# Tuning a nanobody against a Pseudomonas phage tail assembly protein

The starting design was a 117-residue nanobody set against a largely helical surface of a phage tail assembly protein from Pseudomonas.

Target: MTQVTGNNETTPLPSWIVLTDSGAIITLKYPVEINTVKVDKVTMRAPCVRDTRAAAAAANGSPEAHELHLFCSLIEAGRDDLDQMKQRDYRRLQEGYFRLVEEDEL

Starting nanobody: EVQLVESGGGLVQPGRSLTLSCAASGFNVIYYNTGWYRQAPGKQRELVAAIVLTFPYYADSVKGRFTISRDNAKNSIYLQMNSLRPEDTALYYCAAKSLETGASPYWGQGTQVTVSS

This is the structural model for those sequences.
């Protein structure tokens, strides 16, 4: 077991996520129409407490509904836009969200 | 009173399996992001696996070997650990973080997993 002082092991960021001051830019594998514009990247805002509370209130105890409401808000997209997204790219949205909210150290 | 109570740790030989359990009380796990963290001697605590909203996430070092699950009826979170290696030796903690507020996580006391011949 290697002891490390002052250094941390971290999981590298996927090449298709860029963290910004206010969120993340997520590159899609399959370009999609968002608000009638074809895009190959989406910007996800870092959620604030208001965002998560609003999505939770609309979800009525359903984690699936909570996620959909939250992602629509954070990427400024309609429900139909998300529904048409390829599952591989939806998973990229999930990873982006995870990187914005999860703390992986003490 | 909020509590997270881990169980299932122990001493096992390499290649064997263990199941960790985390019983939650004082809150409903469906309103929380939940996960398992571990801290090995000389290292910082690291994420092992988490369920964030609807999807499980795994550290690269455990993908394919560990499976996290949640049983909402039992208000419990599990970690199935297969093909254990000596480098999996650590104190394993259950954690829960509110979906609504993002407030500091609740933590369990930890359960020791030791993988050794």
């Amino acid at each position: 077991m290697t002891q490390v002082t002052g250094n941390n092991e971290t999981t590298p960021l996927p090449s298709w996520i860029v963290l910004t001051d206010s969120g993340a830019i997520i590159t899609l594998k399959y370009p999609v129409e968002i608000n009638t514009v074809k895009v190959d990247k989406v910007t996800m805002r870092a959620p604030c407490v208001r965002d998560t509370r609003a999505a939770a209130a609309a979800a009525n105890g359903s984690p699936e509904a909570h996620e959909l409401h939250l992602f629509c808000s954070l990427i400024e997209a309609g429900r139909d836009d998300l529904d048409q997204m390829k599952q591989r790219d939806y998973r990229r949205l999930q990873e982006g969200y995870f990187r914005l909210v999860e703390e992986d150290e003490l | 009173e909020v509590q997270l109570v881990e169980s299932g740790g122990g001493l096992v030989q390499p290649g064997r399996s263990l199941t960790l359990s985390c019983a939650a009380s004082g809150f409903n796990v469906i309103y929380y992001n939940t996960g398992w963290y571990r801290q090995a001697p000389g290292k910082q605590r690291e994420l092992v696996a988490a369920i964030v909203l609807t999807f499980p996430y795994y550290a690269d070092s455990v993908k394919g070997r560990f499976t996290i699950s949640r049983d909402n009826a039992k208000n419990s979170i599990y970690l199935q650990m297969n093909s254990l290696r000596p480098e999996d030796t650590a104190l394993y903690y259950c954690a829960a973080k509110s979906l609504e507020t993002g407030a500091s996580p609740y933590w369990g006391q930890g359960t020791q997993v030791t993988v050794s011949s």

All structures and outcomes here were computed, and none was tested experimentally. Numbering runs sequentially along each chain rather than following an antibody scheme.

The binder's CDR2 loop supplied most of the interface. Its V52, L53 and T54 lay against a target patch including P63, H66, E67 and Y97, while its F55 and Y57 followed the target helix from R91 to F98. CDR3 added hydrogen bonds to target T52 and V101.

## 1. S98D

After S98D, predicted affinity was about level with the starting design. Neither serine nor aspartate held a lasting target contact from this CDR3 position, which probably explains the indifference. The start remained the working design.

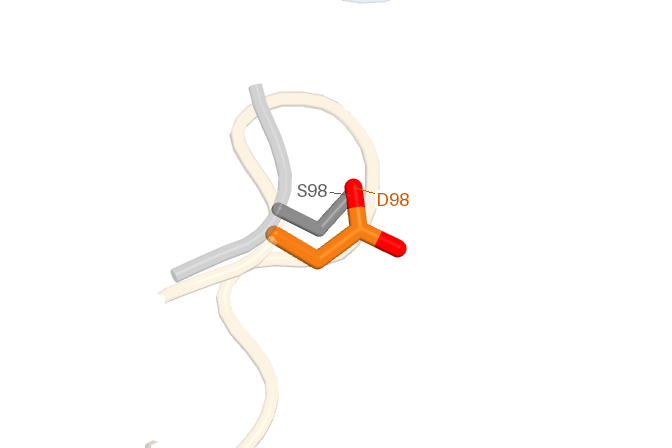
S98D, with the old side chain gray and the new one orange; target residues, blue in close-ups, are too distant to appear here. Here and below, any dashes link polar atoms that lie close in one sampled model; a bond that most other predictions lack is treated as absent in the text.

## 2. E100R

Assessed for target binding, the E100R mutant was predicted to be weaker than the working design. Binder E100 had hydrogen-bonded through its backbone to target T52, but the mutant could not be placed reliably. Repulsion from the target's nearby R50 and R53 is one possible cause.

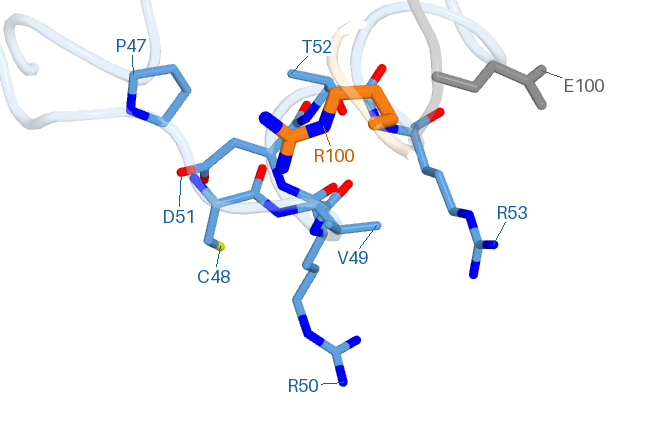
E100R overlaid on the earlier pose, with target residues including R50, T52 and R53.

## 3. L53K+L99Q+E100I

All told, L53K+L99Q+E100I was predicted to bind far more weakly. Binder L53 had nestled against target H66, E67 and Y97, while binder L99 and E100 made backbone hydrogen bonds to target T52. No dependable arrangement emerged. Trading leucines for polar side chains may have cost hydrophobic contact, but the blame cannot be apportioned.

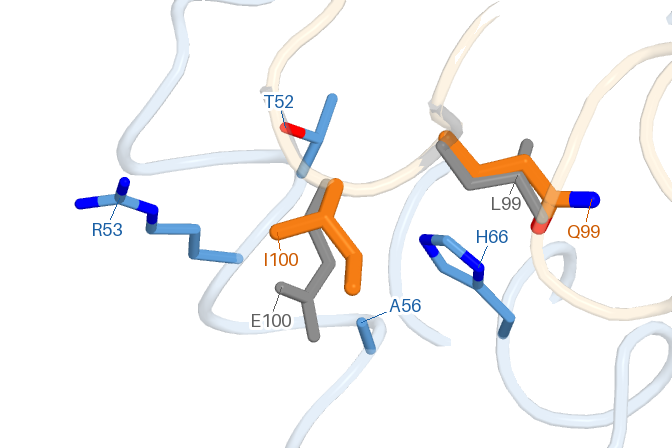
E100I and L99Q overlaid on the earlier pose, with target T52, R53, A56 and H66.

## 4. Y57W

Set against the working design, Y57W roughly matched it in predicted binding. The tyrosine had touched target Q94, E95 and F98 and hydrogen-bonded to the Q94 backbone. Tryptophan lost that bond, kept F98 and reached target T11, while binder N33 gained a hydrogen bond to target E102. Gains and losses apparently cancelled, and tyrosine stayed.

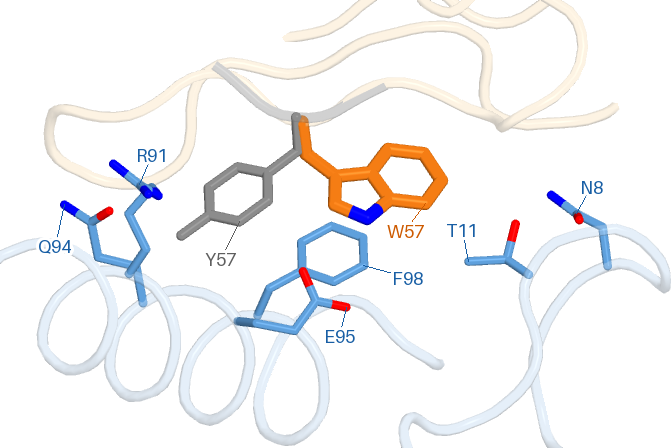
Y57W with target residues including T11, Q94, E95 and F98.

## 5. F55I

What F55I did to predicted binding was reduce it sharply. The phenylalanine had rested against target R91 and Q94, and the mutant had no convincing placement. A flat ring may cover those long side chains in a way that shorter, branched isoleucine cannot.

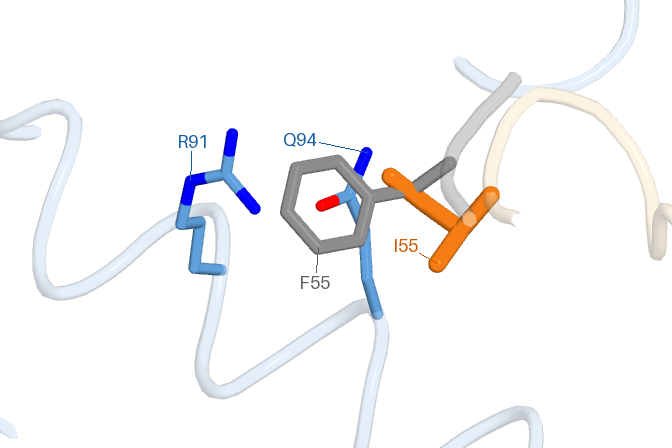
F55I with target R91 and Q94.

## 6. E100Y+A103S+P105R

After E100Y+A103S+P105R, the binder showed a gain in predicted affinity. Where glutamate had offered a backbone hydrogen bond, Y100 lay against target T52, R53 and A56. Binder R105 formed salt bridges with target E102 and D104, whereas proline had made no lasting contact. Binder position 103 stayed unengaged.

The nanobody also shifted: its N33 and Y37 gained hydrogen bonds to target E102 and D104, respectively, and its L99 left target H66. Both aromatic packing and charge pairing plausibly helped, though neither was isolated. All three mutations entered the working design.

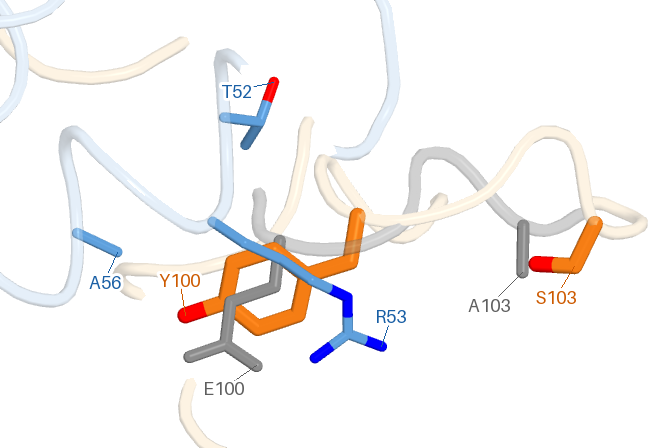
E100Y and A103S with target T52, R53 and A56.

## 7. F55M+Y57I+Y100R

When F55M+Y57I+Y100R was assessed, its modelled binding was far weaker than the working design's. It removed the rings lying along target R91 and Q94 and the ring beside target R53, leaving no trustworthy pose. Lost aromatic packing is a reasonable guess, although the individual effects are unknown.

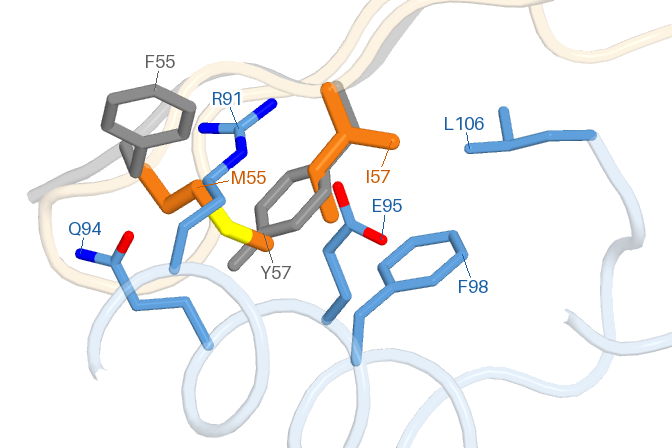
Y57I and F55M with target R91, Q94, E95, F98 and L106.

## 8. L53V

Overall, the L53V mutant was predicted to bind much more weakly. Leucine had contacted target H66, E67 and Y97; with valine, the complex became uncertain. Both are hydrophobic, so this site seemed to need leucine's reach or shape as well.

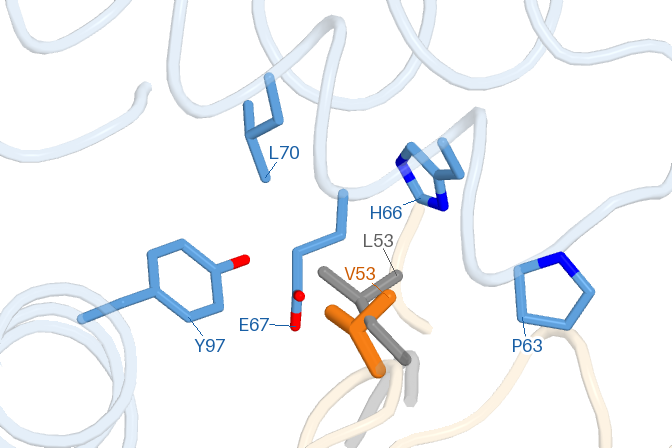
L53V with target P63, H66, E67, L70 and Y97.

## 9. N33K

N33K underperformed the working design in predicted binding. This CDR1 residue exchanged its hydrogen bond to target E102 for contact with target F98, and no salt bridge appeared despite the acidic neighbourhood. Binder Y37 also lost its hold on target D104. An unpaired charge beside an aromatic surface may have been costly.

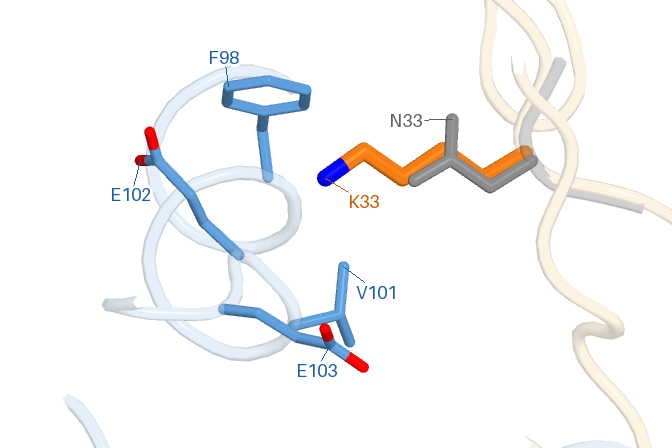
N33K with target F98, V101, E102 and E103.

## 10. L53T+T54R+Y58W

The effect of L53T+T54R+Y58W on predicted binding was a large reduction. Binder L53 had sat against target H66, E67 and Y97, and binder T54 had hydrogen-bonded to target E67 and Q94. Binder Y58 had only grazed target L106. The mutant's position was unresolved, perhaps because the closely fitted pair at 53 and 54 was disrupted.

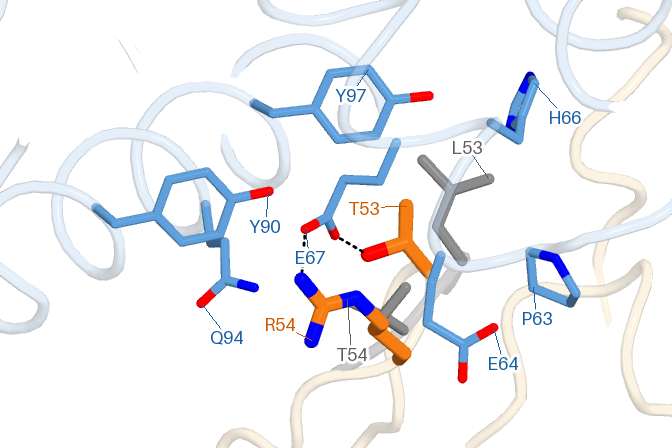
T54R and L53T with target residues including P63, H66, E67, Q94 and Y97.

## 11. Y57N

After Y57N, predicted affinity rose above the working design's. Tyrosine had spanned target R91, Q94, E95, F98 and L106, whereas asparagine touched only F98. Meanwhile, binder F55 left target R91 and gained target E67 and Y97. The smaller residue may have let that ring settle better, though the contacts alone do not explain the gain. Y57N was carried forward.

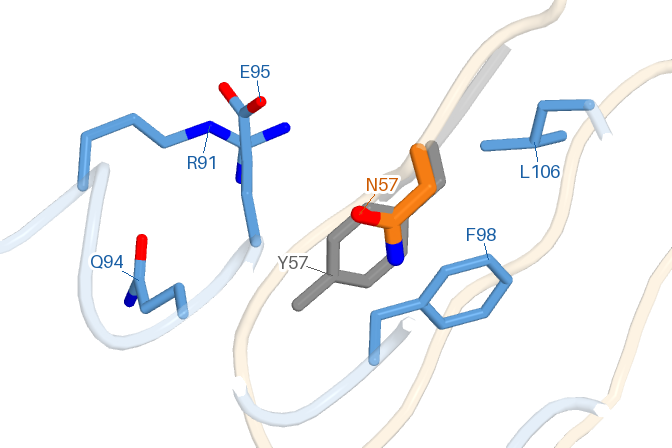
Y57N with target R91, Q94, E95, F98 and L106.

## 12. L53A+T101E+R105Y

Judged on computed binding, L53A+T101E+R105Y was far weaker than the working design. It cut back the leucine facing target H66, E67 and Y97 and removed the arginine paired with target E102 and D104. Binder T101 had merely brushed target V49. With no reliable structure for the mutant, either lost interaction remained a plausible cause.

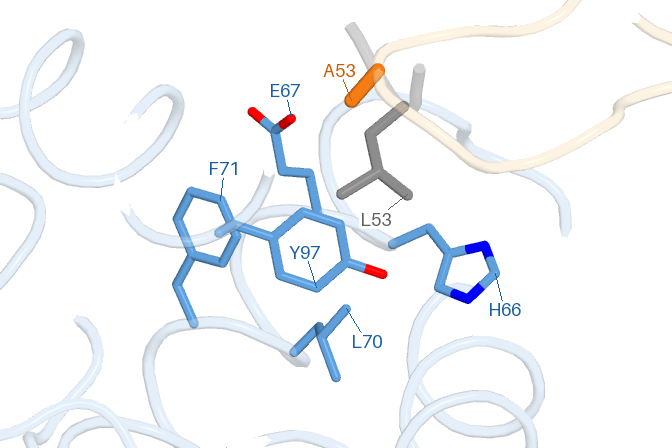
L53A with target H66, E67, L70, F71 and Y97.

## 13. F55N

In sum, F55N was expected to bind far more weakly. Phenylalanine had been lodged among target E67, Q94 and Y97, and the mutant found no clear placement. A small polar amide presumably could not replace the ring's broad surface.

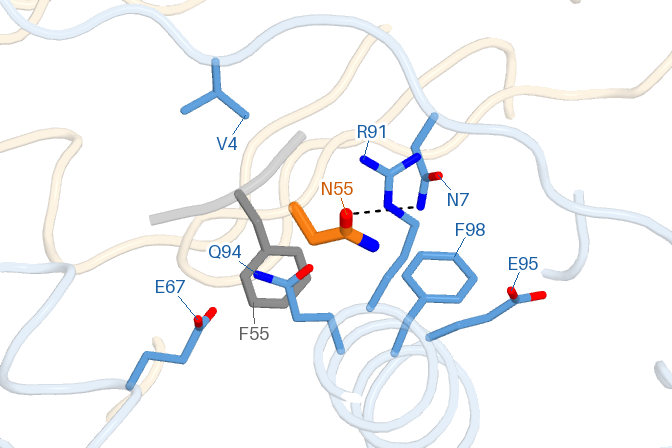
F55N with target residues including E67, R91, Q94 and F98.

## 14. A50L

Compared with the working design, A50L fell short in predicted binding. Alanine had touched target F98, while leucine met target E102 instead. Binder L53 gained target L70 and F71, but binder N33 lost its hydrogen bond to E102 and binder F55 lost target Y97. The added bulk probably disturbed a close fit.

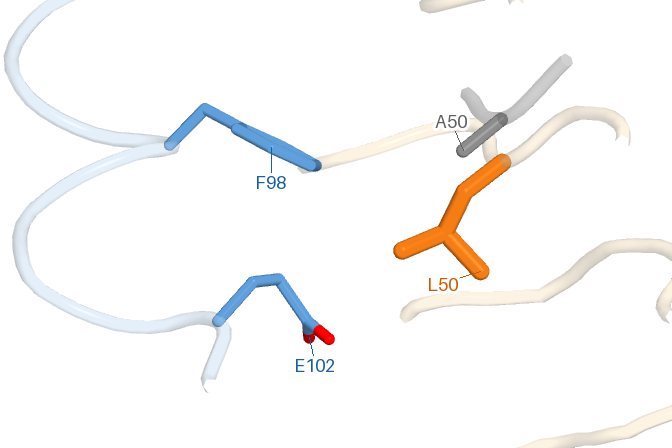
A50L with target F98 and E102.

## 15. N33L

What N33L did to predicted binding was improve it. Leucine gave up the hydrogen bond to target E102 and lay against both F98 and E102. Binder K97 gained a hydrogen bond to the target V101 backbone, although binder Y37 and L47 lost target D104. Since lysine had also reached F98 yet fared worse, an uncharged, hydrophobic side chain seemed the better match. N33L joined the working design.

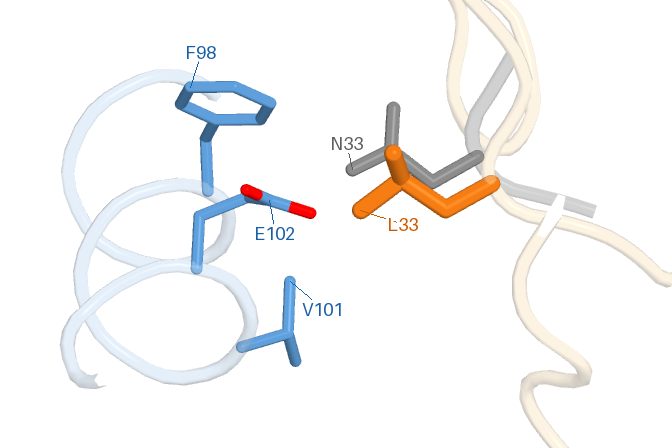
N33L with target F98, V101 and E102.

## 16. F55Y

After F55Y, the binder lost predicted affinity relative to the working design. Phenylalanine had contacted target E67, Q94, Y97 and F98. Tyrosine instead lay along target R91, Q94 and E95, hydrogen-bonding to E95. Its hydroxyl may have drawn the ring away from a better seat beside the target's aromatics. Phenylalanine was retained.

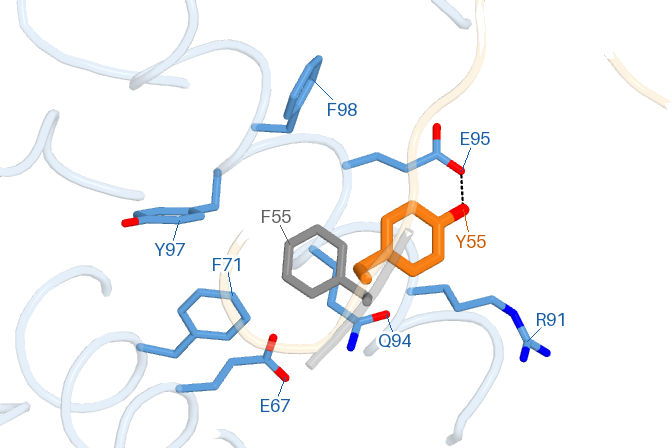
F55Y with target residues including E67, R91, Q94, E95, Y97 and F98.

## The final design and what the target wants

The best design was mutant 15, carrying N33L+Y57N+E100Y+A103S+P105R. It had a confidently modelled interface and was predicted to bind far better than the start.

Final nanobody: EVQLVESGGGLVQPGRSLTLSCAASGFNVIYYLTGWYRQAPGKQRELVAAIVLTFPNYADSVKGRFTISRDNAKNSIYLQMNSLRPEDTALYYCAAKSLYTGSSRYWGQGTQVTVSS

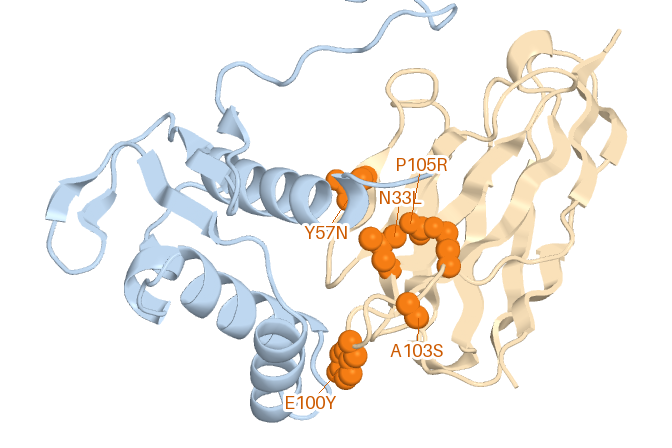
The final complex, with the target pale blue, the binder pale orange and side chains that differ from the start as orange spheres.

The predictions favored a closely fitted CDR2 core: leucine at binder position 53 against target H66, E67 and Y97, and phenylalanine at 55 beside target Y97 and F98. Between them, T54 hydrogen-bonded to target E67, though it was never changed alone. Around target F98, they favored hydrophobic leucine at binder position 33, small alanine at 50 and asparagine over a large ring at 57.

In CDR3, the preferred combination put tyrosine at 100 against target T52, R53 and A56, and arginine at 105 against the target's acidic E102 and E105. These were favored only as a set, together with S103.

The predictions argued against shortening binder L53, replacing F55 even with tyrosine, crowding position 50, or placing a positive charge at 33 or 100.